Engineer: What is the target?

Analyst: It is the 3' DNA-binding domain region of a primosomal protein N' from a Bacillota bacterium. The site combines strands and loops, with hydrophobic side chains among several basic ones.

Engineer: The target sequence is: MIHSLSGGVIAENGVATYAKVDVAGTPCWYLSPRRLEAGTRVVVPFGRSGRAEGTVLRCEDCTPQTAPVPANRARSILRILKEPCENS

The starting design, a 91-residue minibinder, is: GPMTIEELIDQLEDEDDREVFKVIVQLAKRDPAHPERNKKYLDKMMRLIQRILAAQAAGDEAEAERLLDKLFMLANRFQNGEEPEDPSFLD

Co-folded model of the target and the binder:
């Protein structure tokens, strides 16, 4: 078995997952640790030094050529918010 | 030897938190433009994670949550290109 190295969601070929997140009517792109379903609530960096809740609109796996923001300048999702499970 | 930041992240209880911080650490390690600044961020993140793990081991959920929020604030400052100050107000 090959052990994966820890610490990376940006592949060696530069492909990374981006989420388009709506924050109070302002859509912004962030790096995401994985593909997230539309409607997922997240916390993202917003403004100069703030944080804000937002809703994922969609995700894209992007190459360096297709990325909406270069990965080295992109900000990333800070927290993925969990909905309470509706279990019986 | 001493634990790496990646090994510390893997001990965080929440899977999503582990995944989020793997991205943030990767960004800090891959950015060649600010090596001293990024090293300071990585060092501060390691210290906070160690405190979070100690609080979790002690069963102090409130302290663990408080420290986790500080870790996210530190990550946010990193992502905004700010200097990694170590002011007491982050305690």

How do they meet?

Analyst: Mainly through the binder's second and fourth helices. All structures and outcomes here are computed, with no experimental check. Each mutant is compared with the template, meaning the best design so far.

Engineer: How does Lys22Glu change affinity for the target?

Analyst: The prediction leaves it about unchanged. The binder's Lys22, in helix 2, only grazes the target's Gly7, and glutamate makes no lasting contact, so the charge probably matters little. The template stays.

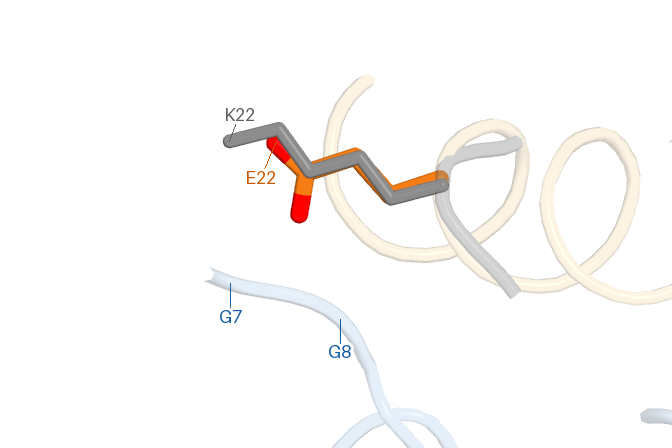
Lys22Glu near the target's Gly7 and Gly8, with the old side chain gray, the new one orange and target residues blue. Here and below, any dashes link polar atoms that lie close in one sampled model; a bond that most other predictions lack is treated as absent in the text.

Engineer: Is Asp14Thr affinity-enhancing, affinity-reducing or neutral?

Analyst: Strongly affinity-reducing, by prediction. Asp14, in a binder loop, forms a salt bridge with the target's Lys82, and the mutant has no reliable docked position. Losing the negative charge is a plausible cause.

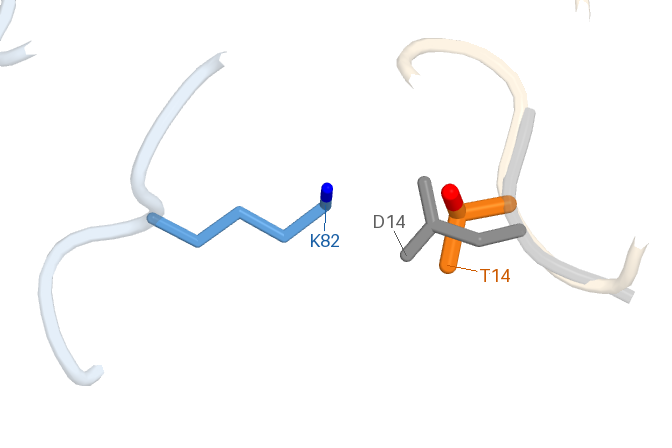
Asp14Thr laid onto the template's pose, beside the target's Lys82.

Engineer: Does Asp16Glu disrupt association?

Analyst: Yes, severely in the model. Asp16, in helix 2, bridges the target's Arg34 and Lys82 and rests against its Ile80. Glutamate keeps the charge, yet no convincing complex emerges, suggesting that one extra methylene misplaces the carboxylate.

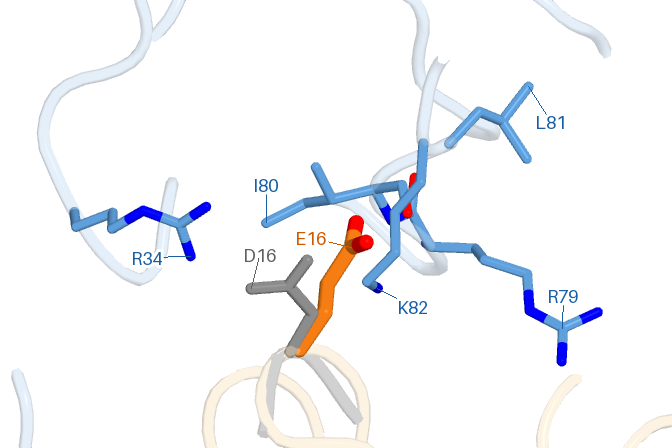
Asp16Glu laid onto the template's pose, near the target's Arg34, Ile80 and Lys82.

Engineer: What is the binding consequence of Lys22Tyr?

Analyst: Greatly reduced predicted binding, with the binder's placement uncertain. Lysine's faint contact with the target's Gly7 doesn't explain this. Since glutamate is tolerated, the bulky ring may be the problem.

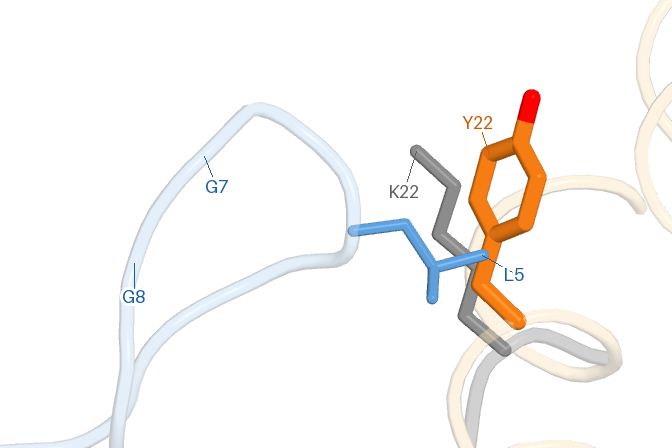
Lys22Tyr near the target's Leu5, Gly7 and Gly8.

Engineer: Which direction does binding move with Asn76Tyr?

Analyst: It stays roughly flat in the prediction. Asn76, in helix 4, lies against the target's Pro45 and Leu78 and hydrogen-bonds to its Gly50 backbone. Tyrosine keeps these, adds packing against Ser49, Gly50 and Arg51, and bonds to the Ser49 backbone. However, the binder's Asp69 loses its salt bridge to Arg51, which may cancel the gain. Asn76 stays.

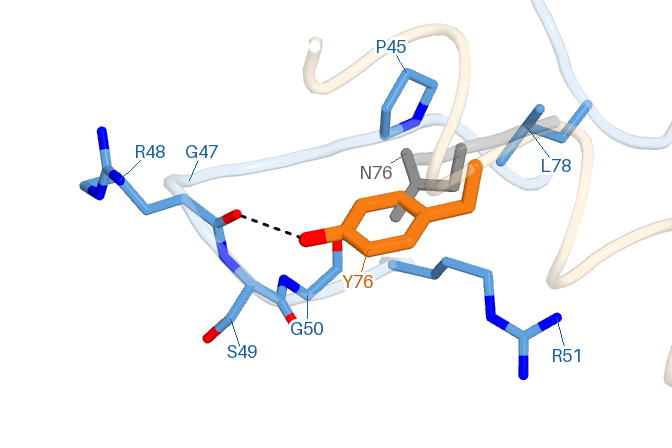
Asn76Tyr among the target's Pro45, Ser49, Gly50, Arg51 and Leu78.

Engineer: What does Ala75Ile do to affinity?

Analyst: It is predicted to lower it. Both side chains at this helix 4 position merely brush the target's Leu78, while the binder's Asn76 loses contact with the target's Pro45. The branched group may nudge the helix without gaining any packing.

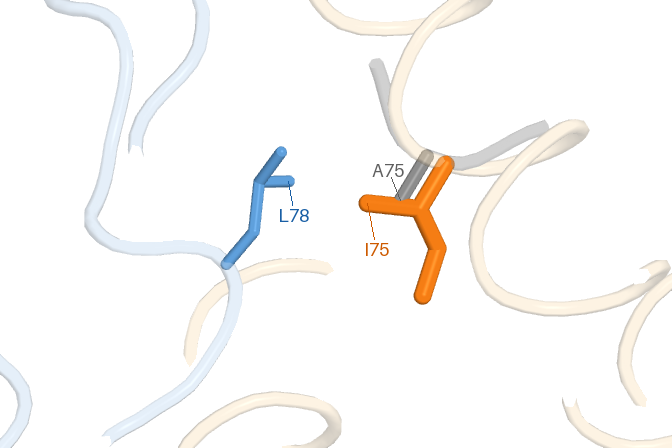
Ala75Ile beside the target's Leu78.

Engineer: How would you classify Glu19Ser?

Analyst: Neutral, as modelled. Glu19, in helix 2, touches the target's Pro33 and pairs with its Arg34. Serine keeps only the Pro33 contact, and the binder's Asn76 again leaves Pro45. The salt bridge seems dispensable, though nothing here displaces the template.

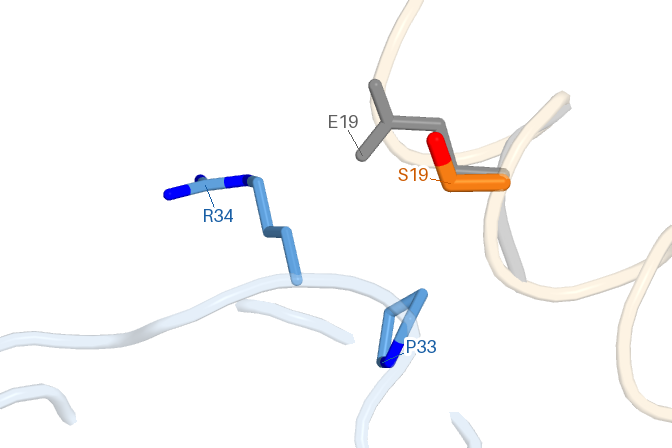
Glu19Ser beside the target's Pro33 and Arg34.

Engineer: Does Asp69Met interfere with association?

Analyst: Yes, the predicted disruption is large. Asp69, in helix 4, pairs with the target's Arg51, and with uncharged methionine the binder finds no dependable pose. Lost charge may contribute, but Asn76Tyr tolerates losing this bridge, so methionine itself may also fit poorly.

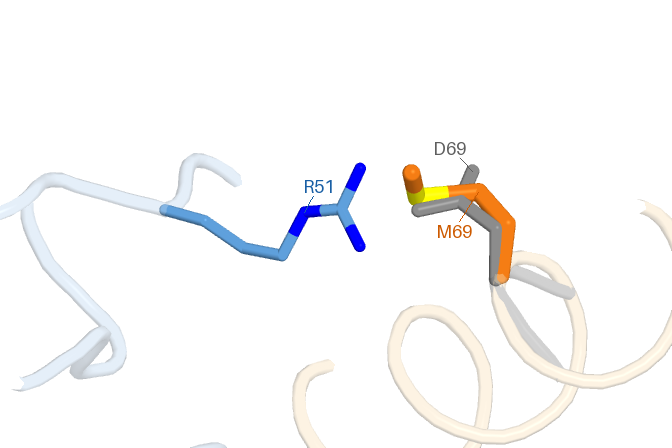
Asp69Met laid onto the template's pose, beside the target's Arg51.

Engineer: Can you summarise the effect of Glu19Leu?

Analyst: Greatly enhanced predicted binding. Leucine gives up glutamate's salt bridge and Pro33 contact, and lies against the target's Arg34 instead. Arginine has a hydrocarbon stretch below its charged tip, and covering that probably pays better than an exposed ion pair. Serine would be too small to do so. This mutant becomes the template.

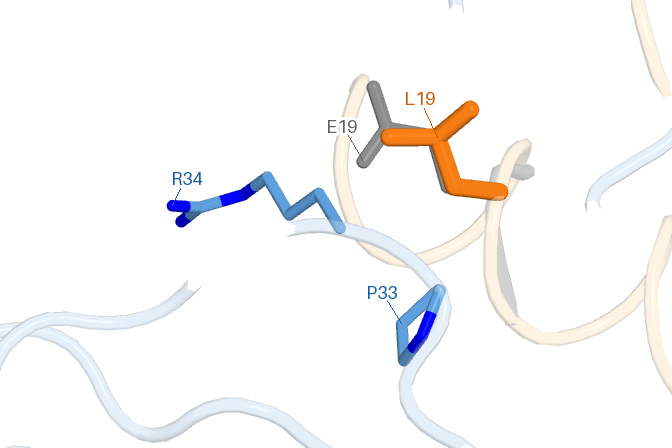
Glu19Leu beside the target's Pro33 and Arg34.

Engineer: Which way does binding go with Gln79Leu?

Analyst: Sharply downward in the model. Gln79, in helix 4, rests on the target's Arg75 and Ser76, hydrogen-bonding to both the backbone and side chain of Ser76. Leucine cannot make those bonds, which may be why the mutant has no trustworthy pose.

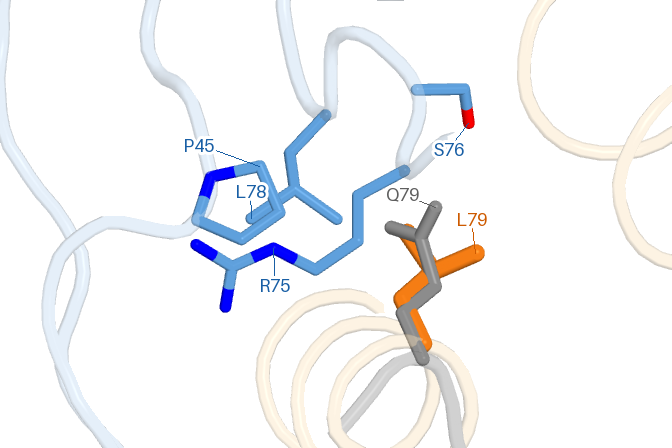
Gln79Leu laid onto the template's pose, near the target's Arg75 and Ser76.

Engineer: How does Met46Ala change affinity?

Analyst: It is expected to stay about the same. Position 46 is in the binder's third helix, and neither residue makes sustained contact with the target. Methionine stays.

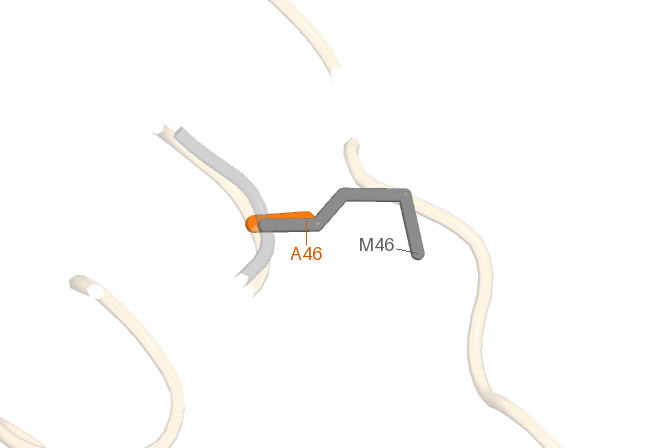
Met46Ala, with no target residue close enough to draw.

Engineer: Which class does Val23Trp fall into?

Analyst: Affinity-reducing, by prediction. Val23, in helix 2, fits against the target's Val9 and Pro33. Tryptophan keeps Val9, trades Pro33 for Ile10 and Leu31, and hydrogen-bonds to Ser76, while the binder's Asp17 gains a bridge to the target's Arg79. But Leu19 comes off the target's Arg34, and the binder's Gln26 loses its bonds to the Val9 and Ile10 backbone. The ring seems to pry its neighbours away.

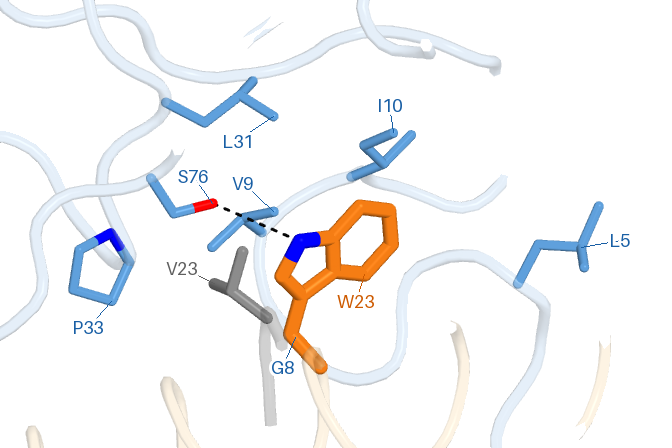
Val23Trp among the target's Val9, Ile10, Leu31, Pro33 and Ser76.

Engineer: Is association disrupted by Val23Tyr?

Analyst: Yes, heavily, in the prediction. Tyrosine keeps only the target's Val9, and the binder shifts, bringing its Leu27 against the target's Leu5. The same Leu19 and Gln26 contacts vanish as with tryptophan, again suggesting too little room for a ring.

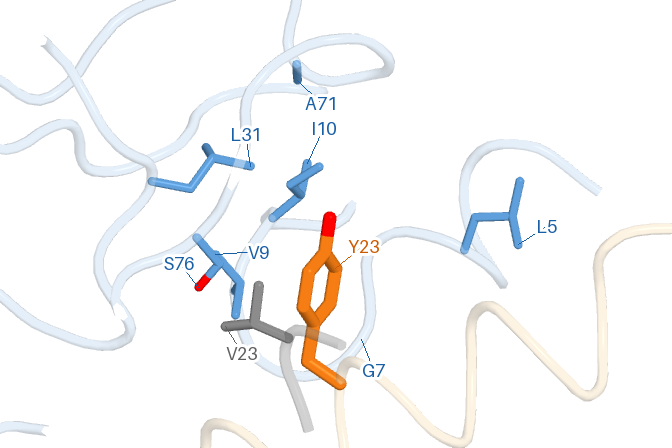
Val23Tyr near the target's Leu5, Val9 and Ile10.

Engineer: What does Leu19Asp mean for binding?

Analyst: Reduced binding, as computed. Aspartate replaces leucine's packing on the target's Arg34 with a salt bridge and touches Pro33, while the binder's Val20 moves from the target's Pro33 to Ile77 and Ile80. Both acids trail leucine here, which supports the value of nonpolar packing.

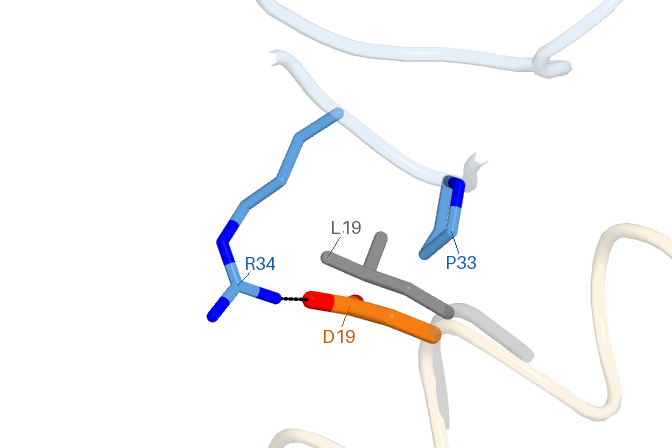
Leu19Asp beside the target's Pro33 and Arg34.

Engineer: Where does Val23Glu take binding?

Analyst: Far downward in the model, with no settled complex. Valine's contacts with the target's Val9 and Pro33 are nonpolar, and burying a carboxylate there is probably costly. With the aromatic results, this points to a compact hydrophobic side chain.

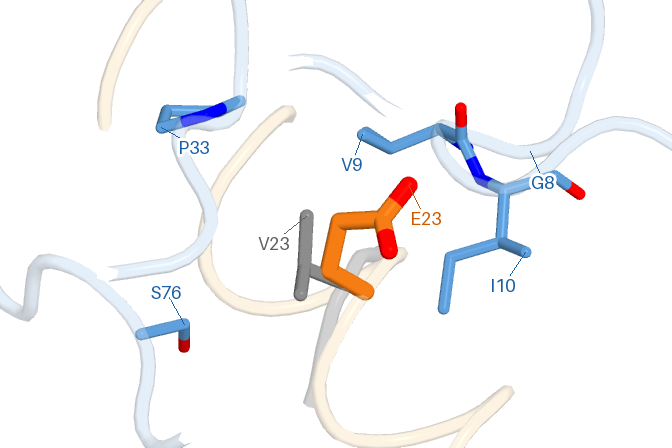
Val23Glu laid onto the template's pose, near the target's Val9 and Pro33.

Engineer: How does affinity respond to Arg30Met?

Analyst: Little change is predicted. Arg30, in helix 2, leans on the target's Ile10 and hydrogen-bonds to its backbone, whereas methionine only skims it. That contact appears to contribute little, and the template is unchanged.

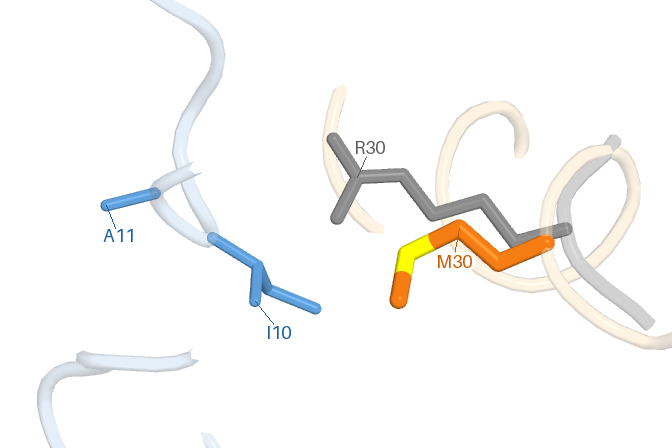
Arg30Met near the target's Ile10 and Ala11.

Engineer: Is Ala75Lys enhancing, reducing or neutral?

Analyst: Strongly affinity-reducing in the prediction, with no credible docking. Alanine just reaches the target's Leu78. Isoleucine also does worse, so space is probably limited, and lysine adds positive charge near an already basic surface.

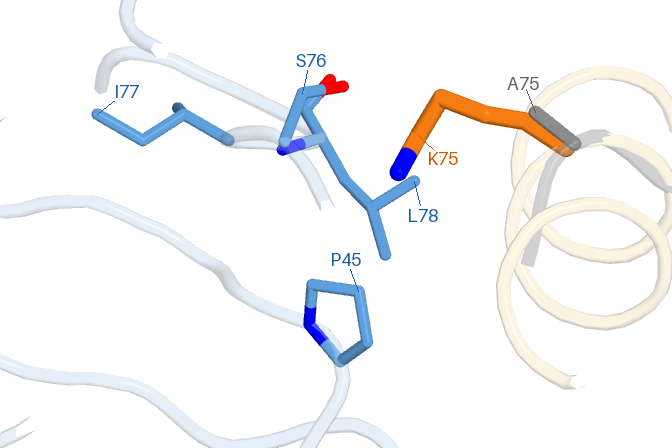
Ala75Lys laid onto the template's pose, near the target's Pro45, Ser76 and Leu78.

Engineer: Does Met73Asp disrupt association?

Analyst: No, association is predicted to be promoted. Both residues at this helix 4 position make only glancing contact with the target's Arg51, while elsewhere the binder's Asp17 gains a bridge to the target's Arg79. Local contacts don't explain the improvement, though extra negative charge may suit this basic face. This becomes the template, carrying Leu19 and Asp73.

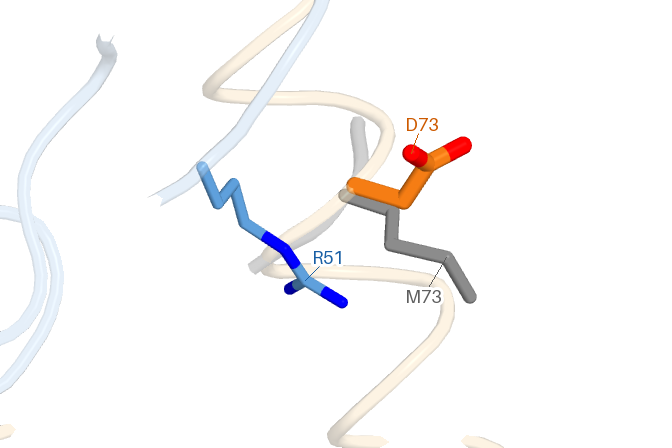
Met73Asp beside the target's Arg51.

Engineer: What is the consequence of Phe72Ile?

Analyst: Enhanced predicted binding. Phe72, in helix 4, sits against the target's Leu78 and Arg79, and isoleucine keeps both while adding Arg51. The binder's Leu19 also picks up the target's Pro33, and Val20 moves from Pro33 to Ile80. The smaller side chain may let both helices seat better. It is carried forward.

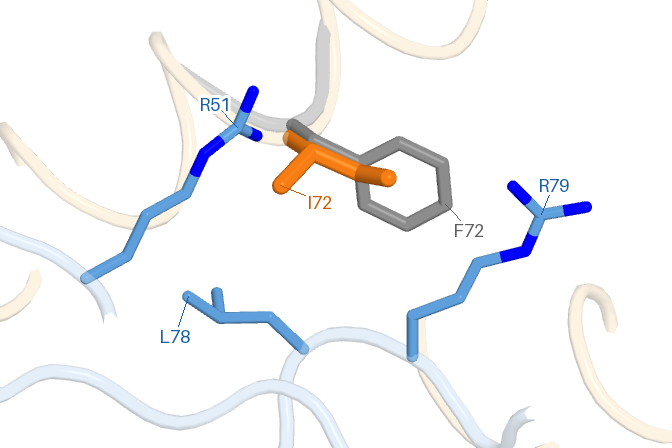
Phe72Ile among the target's Arg51, Leu78 and Arg79.

Engineer: Which design is best overall?

Analyst: Glu19Leu/Phe72Ile/Met73Asp, which has a confidently modelled interface and is predicted to bind far better than the start. Its sequence is: GPMTIEELIDQLEDEDDRLVFKVIVQLAKRDPAHPERNKKYLDKMMRLIQRILAAQAAGDEAEAERLLDKLIDLANRFQNGEEPEDPSFLD

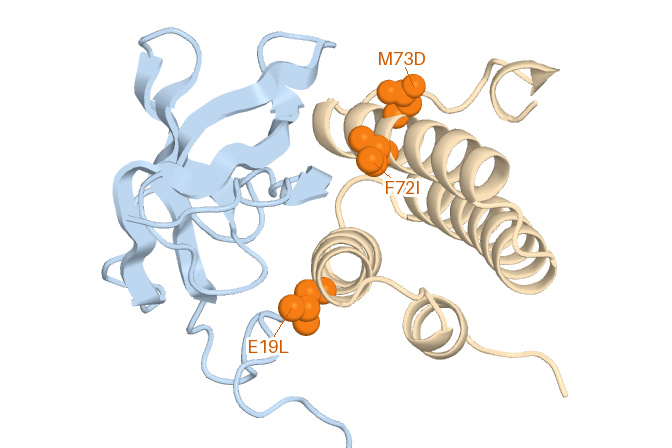
The whole final complex, with the target pale blue, the binder pale orange and the Glu19Leu/Phe72Ile/Met73Asp side chains as orange spheres.

Engineer: What does this target want from a binder?

Analyst: The predictions favor modestly sized hydrophobic side chains flanked by acids. On the binder, that means Leu19 against the target's Pro33 and Arg34, Val23 against Val9 and Pro33, and Ile72 against Arg51, Leu78 and Arg79. The binder's Val20 and Leu27 add packing, though neither is varied.

Among the binder's acids, they favor a short Asp16 facing the target's Arg34, and Asp69 and Asp73 near its Arg51. Asp14 is worth keeping, although its bridge is absent from the final model, where the binder's Asp17 and Glu65 pair with the target's Arg79. The binder's Gln79 is favored for bonding to the target's Ser76 backbone, and Gln26 and Asn76 make similar backbone bonds.

They disfavor tyrosine at binder position 22, rings or an acid at 23, larger replacements for Ala75, and leucine at 79. An acid at 19 does less well than leucine, so a nearby target arginine does not always call for a salt bridge.